A protein surface that mixes greasy side chains with charged ones sets a binder two tasks at once. It has to shield the nonpolar atoms from water while leaving each nearby charge either wet or paired. The target here, a bacterial UPF0033 domain-containing protein, has such a site: a patch of cysteine, proline, leucine and methionine, bordered by lysines and an aspartate.

The target's sequence is: MGLFSKKTEPAHGAGQSTQAVLPDGTRLVIKQQINCLGDSCPRPQLMTKKALSTAVPGDAFEVLIDNATSMEAIPPMMKDLRSSHLATVRADRCWHVYVRKD

The starting design is a helical minibinder of 94 residues: SNSVEAGIAFFGELYDLVRELGRRFGSERLARRLAREVDRFYRRTGGSPRRMEREVPRFRREYEERVVRRSGSAEAFLAVIYVLMAVYEFLERQ

In silico complex, binder last:
Amino acid sequence: MGLFSKKTEPAHGAGQSTQAVLPDGTRLVIKQQINCLGDSCPRPQLMTKKALSTAVPGDAFEVLIDNATSMEAIPPMMKDLRSSHLATVRADRCWHVYVRKD
Amino acid sequence: SNSVEAGIAFFGELYDLVRELGRRFGSERLARRLAREVDRFYRRTGGSPRRMEREVPRFRREYEERVVRRSGSAEAFLAVIYVLMAVYEFLERQ
């Protein structure tokens, strides 16, 4: 198994956006949903870093994570990535972590 | 570049990162724990990217067990994540 053996799901492309409403009522256009279900550290963090490294200010991302310790490591990284953590929302079987490029 | 030479240079960068994380979190103890695990990884691989790729799963488990679980701090966990990301990024380039 290679270091980056990844789910074969199609990547969410820049040509398709979704919207989310955060717990504080903020409406957010999601440029890309980053599916990290089933992943352990450091893949969720690496995928988030990669998305933010090519993002323009205002681009927002929704990270899907089902590993609690991996999810908790995303918010503290945001300042290093010139980005902001907007919310972490618990869903039935995972967390949705919302981040935005500053 | 020569893959083993690149790997050896990368380990130099990894030790620099470990020292920076120790300074950032104000913990020489954390820096020493991180460095010990990097030393183990270096000894098992000799800087060879092929061996690094094979050894990454073990490095990840042991790093989490020996640093994260023993420290229990958010800083230790974050430091481990930064080290692992650096390793993964390097191997992607190989």
């Amino acid at each position: 198994m290679g270091l980056f053996s990844k789910k074969t799901e199609p990547a969410h492309g820049a040509g398709q956006s979704t919207q989310a409403v955060l717990p504080d009522g903020t409406r957010l256009v999601i440029k890309q949903q980053i599916n990290c279900l089933g992943d352990s550290c450091p893949r969720p963090q690496l995928m988030t870093k990669k998305a933010l490294s090519t993002a323009v200010p205002g681009d927002a991302f929704e990270v899907l994570i089902d590993n609690a310790t991996s999810m908790e490591a995303i918010p503290p990284m945001m300042k290093d990535l010139r980005s902001s953590h907007l919310a972490t929302v618990r869903a039935d079987r995972c967390w949705h972590v919302y981040v935005r490029k500053d | 570049s020569n893959s083993v030479e690149a790997g050896i240079a990368f380990f130099g960068e990894l030790y620099d990162l470990v020292r920076e994380l120790g300074r950032r979190f104000g913990s020489e103890r954390l820096a020493r724990r991180l460095a010990r695990e990097v030393d183990r990884f270096y000894r098992r691989t000799g800087g060879s990217p092929r061996r690094m790729e094979r050894e990454v799963p073990r490095f990840r488990r042991e790093y989490e067990e020996r640093v994260v679980r023993r420290s229990g701090s958010a800083e230790a966990f974050l430091a481990v994540i930064y080290v692992l990301m650096a390793v993964y990024e390097f191997l992607e380039r190989q």

Its fourth helix supplies most of the interface, with help from the first and third. All structures and shifts in binding described here come from computation, not experiment. Each mutant is compared with its parent, the best design up to that point.

What happens with L78→F and I81→F, both on the fourth helix? Binder L78 only grazes target A73, P76 and M77, while I81 rests against target C41 and Q45. Predicted binding is much weaker, and the starting design remains the parent. The mutant has no reliable modelled placement. A rigid ring may not fit where isoleucine sits, but the two mutations cannot be separated.

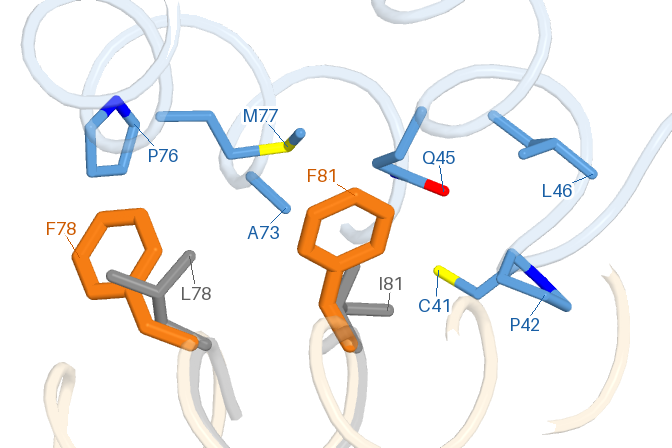
I81→F and L78→F laid onto the parent's pose near target C41, Q45, A73 and M77, with old side chains gray, new ones orange and target residues blue. These views use one predicted model apiece and draw its polar contacts as dashes; the description keeps to bonds found in a majority of the models.

How about Y88→I with E89→Y, farther along that helix? Binder Y88 covers target P42 and L46, and E89 touches L46 while forming a salt bridge with target K49. The pair is predicted to impair binding severely, and the bound arrangement becomes uncertain. Tyrosine cannot replace glutamate's charge and isoleucine offers less surface than a ring, so either loss could matter.

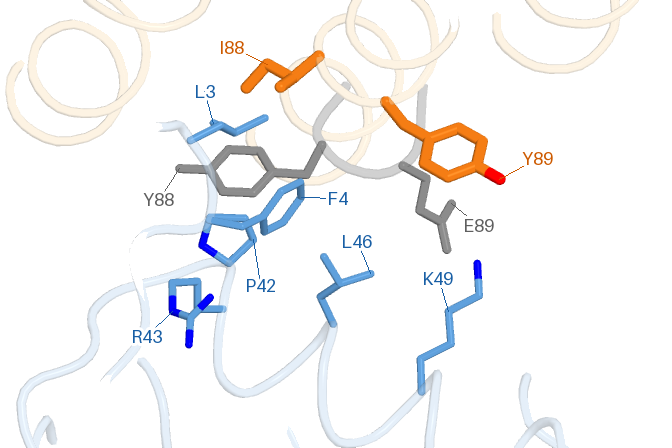
Y88→I and E89→Y laid onto the parent's pose, beside target P42, L46 and K49.

What does R60→Q do on its own? This arginine, on the binder's third helix, hydrogen bonds to target S40. Predicted affinity is higher, and the mutant becomes the parent. The glutamine bonds to the backbone of target C41 instead, while binder Y88 loses touch with target L46. A shorter, neutral side chain may settle more easily against this loop.

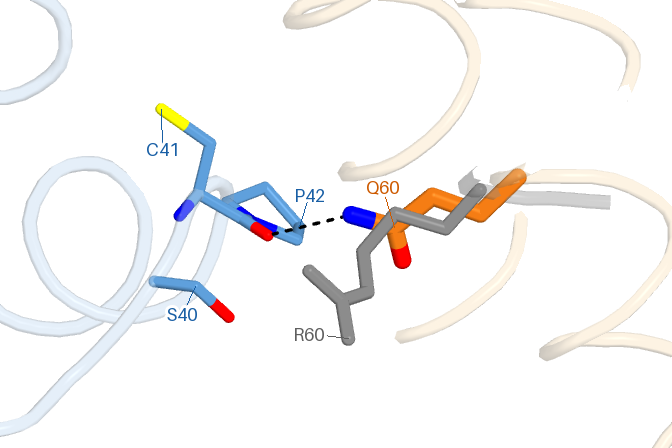
R60→Q beside target S40, C41 and P42.

How does the new parent respond to F77→A and L84→E? On the fourth helix, F77 lies against target C41, T69 and A73, and L84 against target P42. Predicted affinity is far lower. Binder A77 makes no lasting contact, E84 still meets P42, and binder M85 now reaches that proline too. Pressing a carboxylate against a nonpolar ring is a plausible cost, though its effect is not isolated.

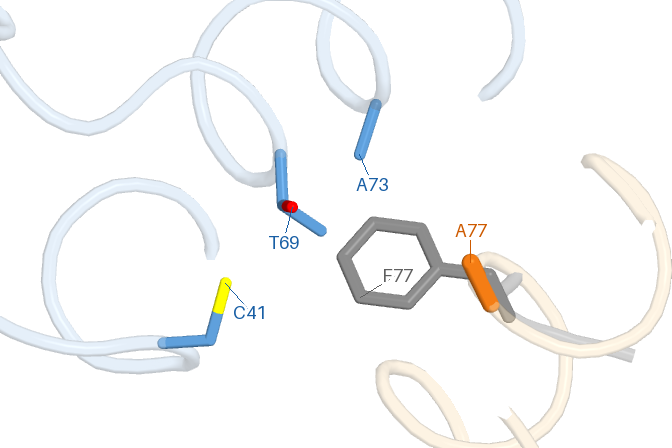
F77→A with target C41, T69 and A73.

What if F77→I comes with Q60→K? These replace the binder's ring at target C41, T69 and A73 and its amide at the C41 backbone. Predicted binding is about the same, so the parent stays. Binder K60 bonds to both target S40 and the C41 backbone, while I77 merely brushes T69. Binder Y82 and M85 gain contact with target M77 and K49, respectively. Either these gains offset the lost ring, or the ring contributes little.

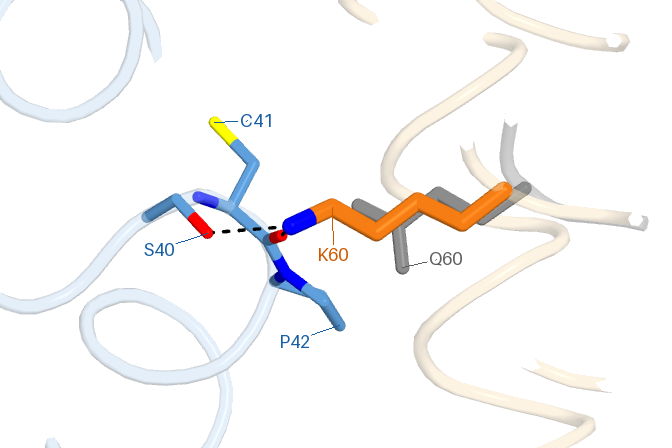
Q60→K next to target S40, C41 and P42.

Where do I81→E and E92→D lead? Binder I81 sits against target C41 and Q45, and E92, near the end of the fourth helix, pairs with target K50. Predicted binding is far weaker, with no dependable model of the complex. Burying a charge at position 81 is probably costly, and the shorter aspartate may also struggle to reach the lysine.

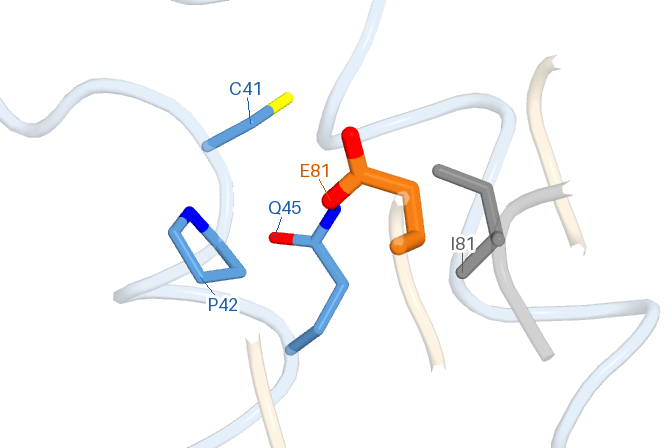
I81→E with target C41, P42 and Q45.

What comes of R24→K with M85→Y? R24, on the binder's first helix, forms a salt bridge with target D80, and M85 nestles against target Q45 and M77. Together they are predicted to impair binding greatly, leaving the binder's placement unresolved. Lysine keeps the positive charge, so suspicion falls more on the stiff, bulky tyrosine replacing a flexible methionine.

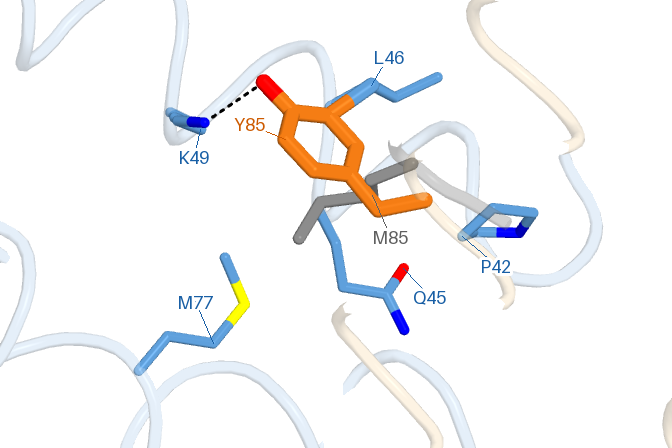
M85→Y among target P42, Q45, L46, K49 and M77.

And if R24→K is paired with Y42→E? Binder R24 again starts out bridged to target D80, while Y42, on the binder's second helix, has no consistent contact with the target. Predicted binding is stronger, and both mutations are carried forward. K24 keeps the salt bridge and E42 stays off the interface, so the contacts do not explain the gain. The result does add to the suspicion that M85→Y harms the previous mutant.

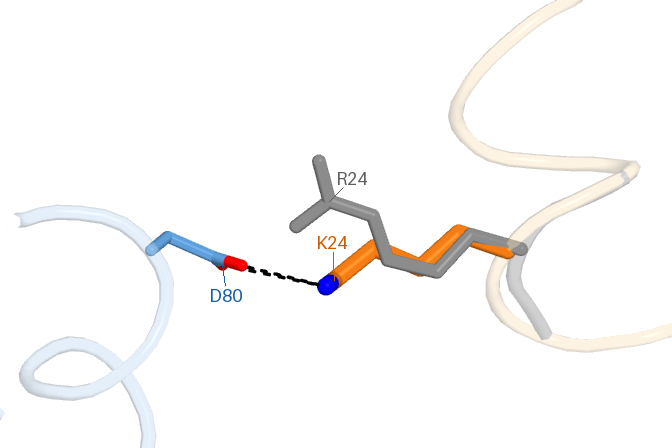
R24→K opposite target D80, with the old binder laid onto the new pose.

What is the effect of K24→E plus I81→H? Binder K24 pairs with target D80, and I81 touches target C41 and Q45. Predicted affinity is much lower, and no trustworthy bound structure emerges. Glutamate would face a like charge, and histidine would put a polar ring in place of a compact hydrocarbon. Either could be responsible.

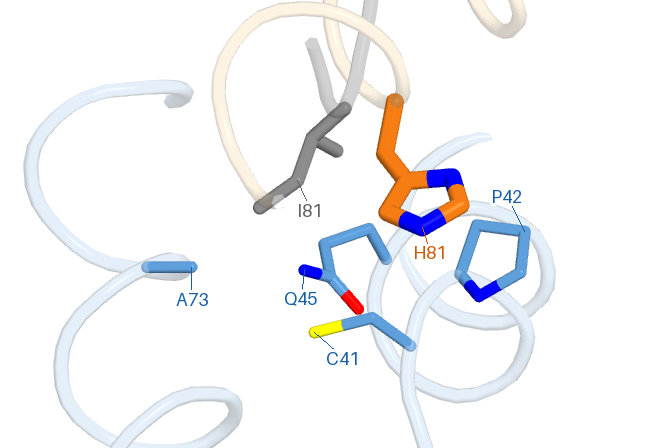
I81→H near target C41, P42, Q45 and A73.

How do the neighboring mutations I81→N and Y82→F fare? Alongside I81's contact with target C41 and Q45, binder Y82 hydrogen bonds to target D80. This mutant's predicted binding is much weaker. N81 hydrogen bonds to Q45, F82 simply leans on D80, and binder F77 trades target C41 for E72. The polarity now looks mismatched at both places, with an amide in a greasy spot and a bare ring against a charge.

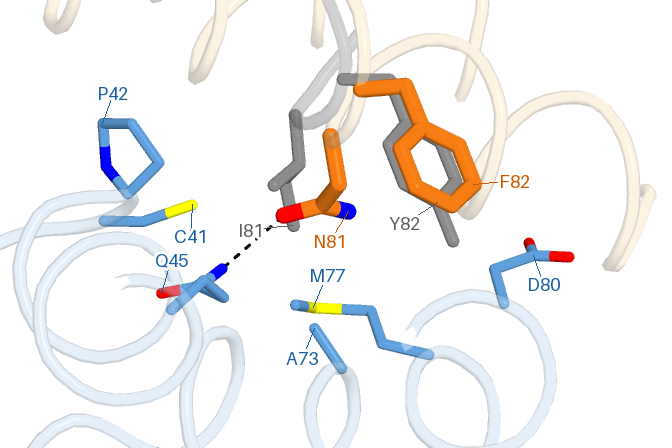
I81→N and Y82→F with target C41, Q45, M77 and D80.

What about I81→M with Y88→W, which keep the aliphatic and aromatic character? In this parent, I81 meets target C41 and Q45, and Y88 meets target L3, F4 and P42. The combination is predicted to impair binding sharply. Binder M81 touches target Q45 and M77 but leaves C41, and W88 lies on target P42 and L46. Shape may matter as much as greasiness, although neither mutation can be blamed alone.

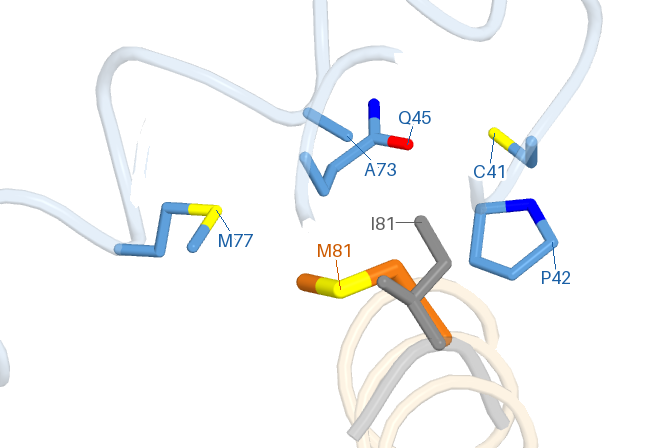
I81→M amid target C41, P42, Q45, A73 and M77.

Does it matter if the ring moves along by one residue, through F77→M and L78→F? Binder F77 covers target C41, T69 and A73, whereas L78 skims target A73, P76 and M77. Predicted affinity is lower. The new methionine keeps only T69, and F78 settles onto A73 and P76. Closer packing at position 78 apparently brings no net benefit in this pairing.

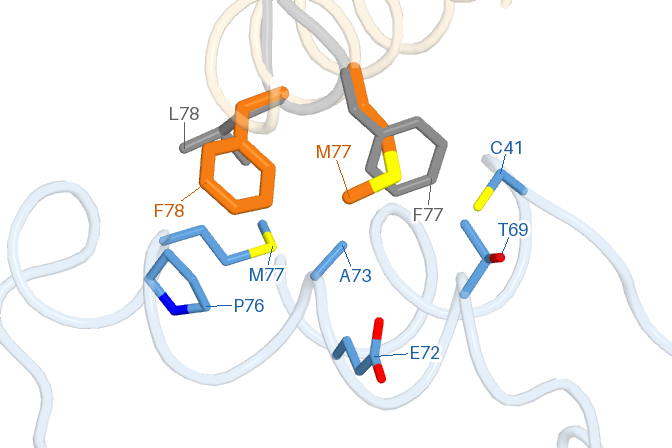
F77→M and L78→F facing target C41, T69, A73 and P76.

What changes when F77→M accompanies Y82→F instead? The binder's old side chains touch target C41, T69 and A73 and hydrogen bond to target D80, respectively. Here predicted binding is far weaker than the parent's. The methionine again holds only T69, while F82 rests on target M77 with no bond to D80. The steeper drop than in the previous mutant suggests that the tyrosine's hydroxyl matters.

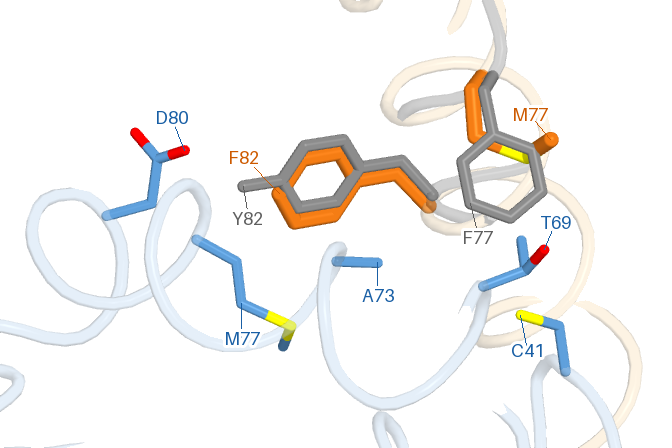
F77→M and Y82→F with target C41, T69, A73, M77 and D80.

How does a more positive binder do, with E53→A and F77→R? E53, on the third helix, touches target L3, and F77 lies over target C41, T69 and A73. These mutations are predicted to impair binding. Neither new side chain keeps a stable hold on the target. The lost L3 contact or the shift in charge may contribute, but the pairing leaves this open.

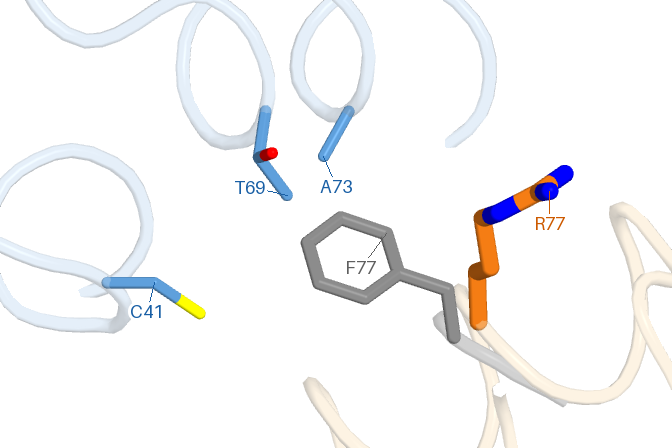
F77→R near target C41, T69 and A73.

What does I81→S do alone? It replaces the binder's branched hydrocarbon at target C41 and Q45 with a small polar group. Predicted affinity is far lower. The serine hydrogen bonds to Q45, which seems a poor substitute for close packing, perhaps because both partners already bond well to water. With no second mutation involved, the loss belongs to position 81.

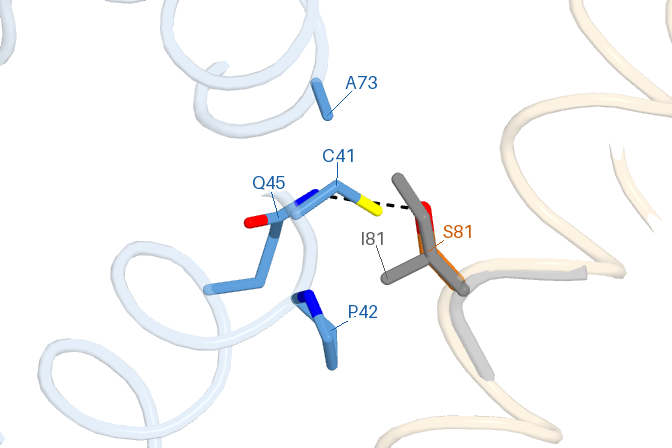
I81→S beside target C41, P42, Q45 and A73.

What follows from Y88→I and E92→I? Binder Y88 contacts target L3, F4 and P42, and E92 forms the salt bridge with target K50. The result is weaker predicted binding. I88 still finds target P42 and L46, but I92 only just reaches L46. Giving up an ion pair for so little nonpolar contact is a likely cost, and the missing ring may add to it.

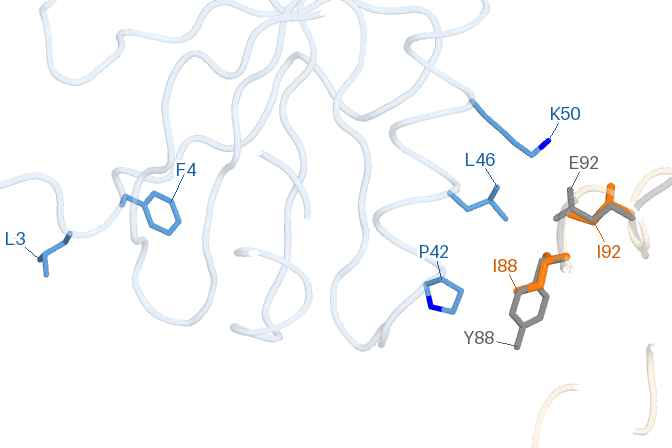
Y88→I and E92→I with target L3, F4, P42, L46 and K50.

How do I81→M and Y82→S work together? In the parent, these binder positions supply packing against target C41 and Q45 and a hydrogen bond to target D80. Predicted binding is much weaker, and the modelled complex is too uncertain to read. Serine has a hydroxyl but is probably too short to stand in for tyrosine, and methionine lacks isoleucine's branched shape.

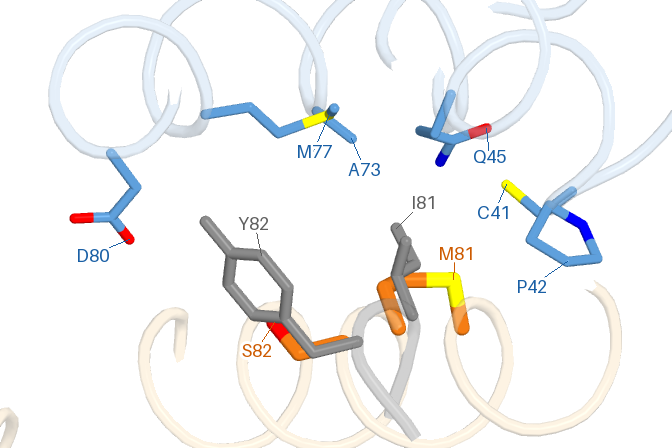
I81→M and Y82→S near target C41, Q45, M77 and D80.

What happens with Q60→V and F77→D? Binder Q60 bonds to the backbone of target C41, and F77 sits on target C41, T69 and A73. The pair is predicted to improve binding, and this mutant becomes the parent. D77 has no persistent target contact, but the third helix engages more fully: V60 presses on C41, binder Y63 on C41 and T69, and binder E64 hydrogen bonds to target N67. Binder I81 loses C41 while keeping target Q45. Removing the ring may let the third helix take over this patch, though the credit belongs to the pair.

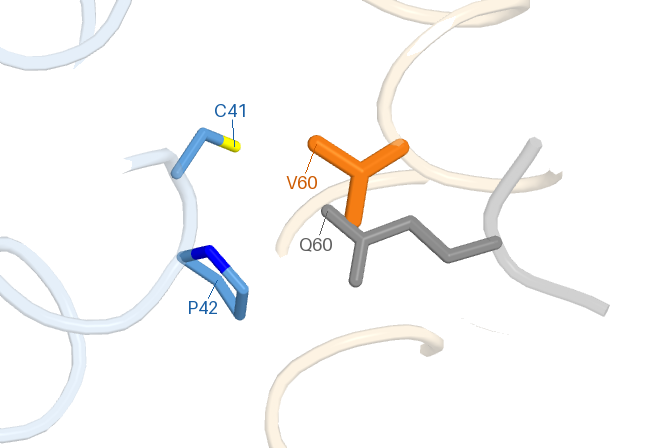
Q60→V with target C41 and P42.

How does this parent take E64→N and I81→M? Binder E64 bonds to target N67 and touches T69, while I81 rests on target Q45. Predicted affinity is much lower, so the parent stands. N64 loses its grip, and M81 touches target Q45 and M77. Binder V60 also parts from target C41, and Y63 from T69, suggesting that one or both mutations loosen the third helix's fit.

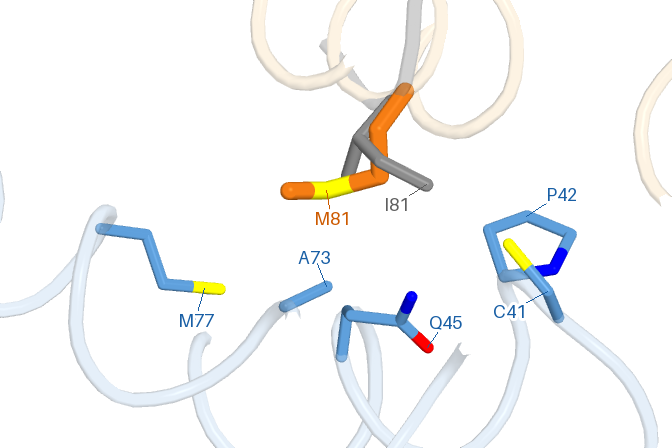
I81→M shown with target C41, P42, Q45, A73 and M77.

The best design overall is the Q60→V, F77→D mutant. Relative to the start it carries R24→K, Y42→E, R60→V and F77→D, its predicted binding is far stronger, and its interface is modelled with confidence.

Its sequence is: SNSVEAGIAFFGELYDLVRELGRKFGSERLARRLAREVDRFERRTGGSPRRMEREVPRFVREYEERVVRRSGSAEADLAVIYVLMAVYEFLERQ

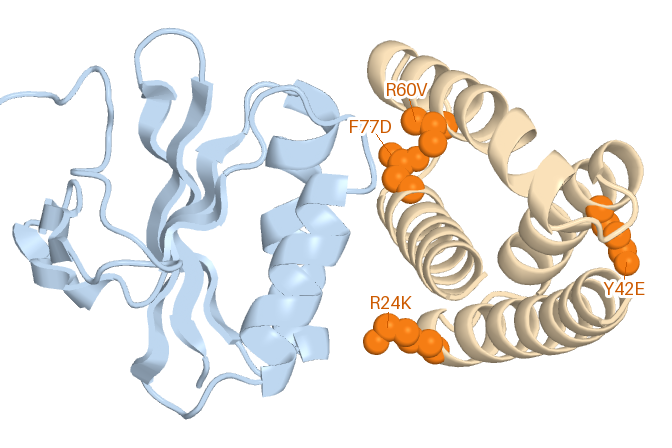
The whole final complex, with the target pale blue, the binder pale orange and side chains that differ from the start as orange spheres.

Against this target, the predictions favor a helix with a closely fitted nonpolar face. Binder I81 meets target Q45, L84 and Y88 cover target P42, L78 lies on target P76 and M77, and a flexible M85 spans target P42, Q45, L46, K49 and M77. The case for isoleucine at 81 is the clearest: every mutant that replaces it has far lower predicted affinity, although only serine is tested alone.

Around that face, the favored designs give the target's charges suitable partners. Binder K24 and the hydroxyl of Y82 engage target D80, while binder E89 and E92 pair with target K49 and K50. On the third helix, the best design uses a small nonpolar V60 and an aromatic Y63 against target C41, V67 against target T69, and E64 as a hydrogen bond partner for target N67. With that arrangement, binder position 77 needs no ring.

The predictions argue against polar, charged or differently shaped replacements at binder position 81. On the less direct evidence of paired mutations, they also disfavor a charge at 84, a bulky ring at 85, an acid at 24, and giving up the tyrosine at 82 or the glutamates at 64, 89 and 92.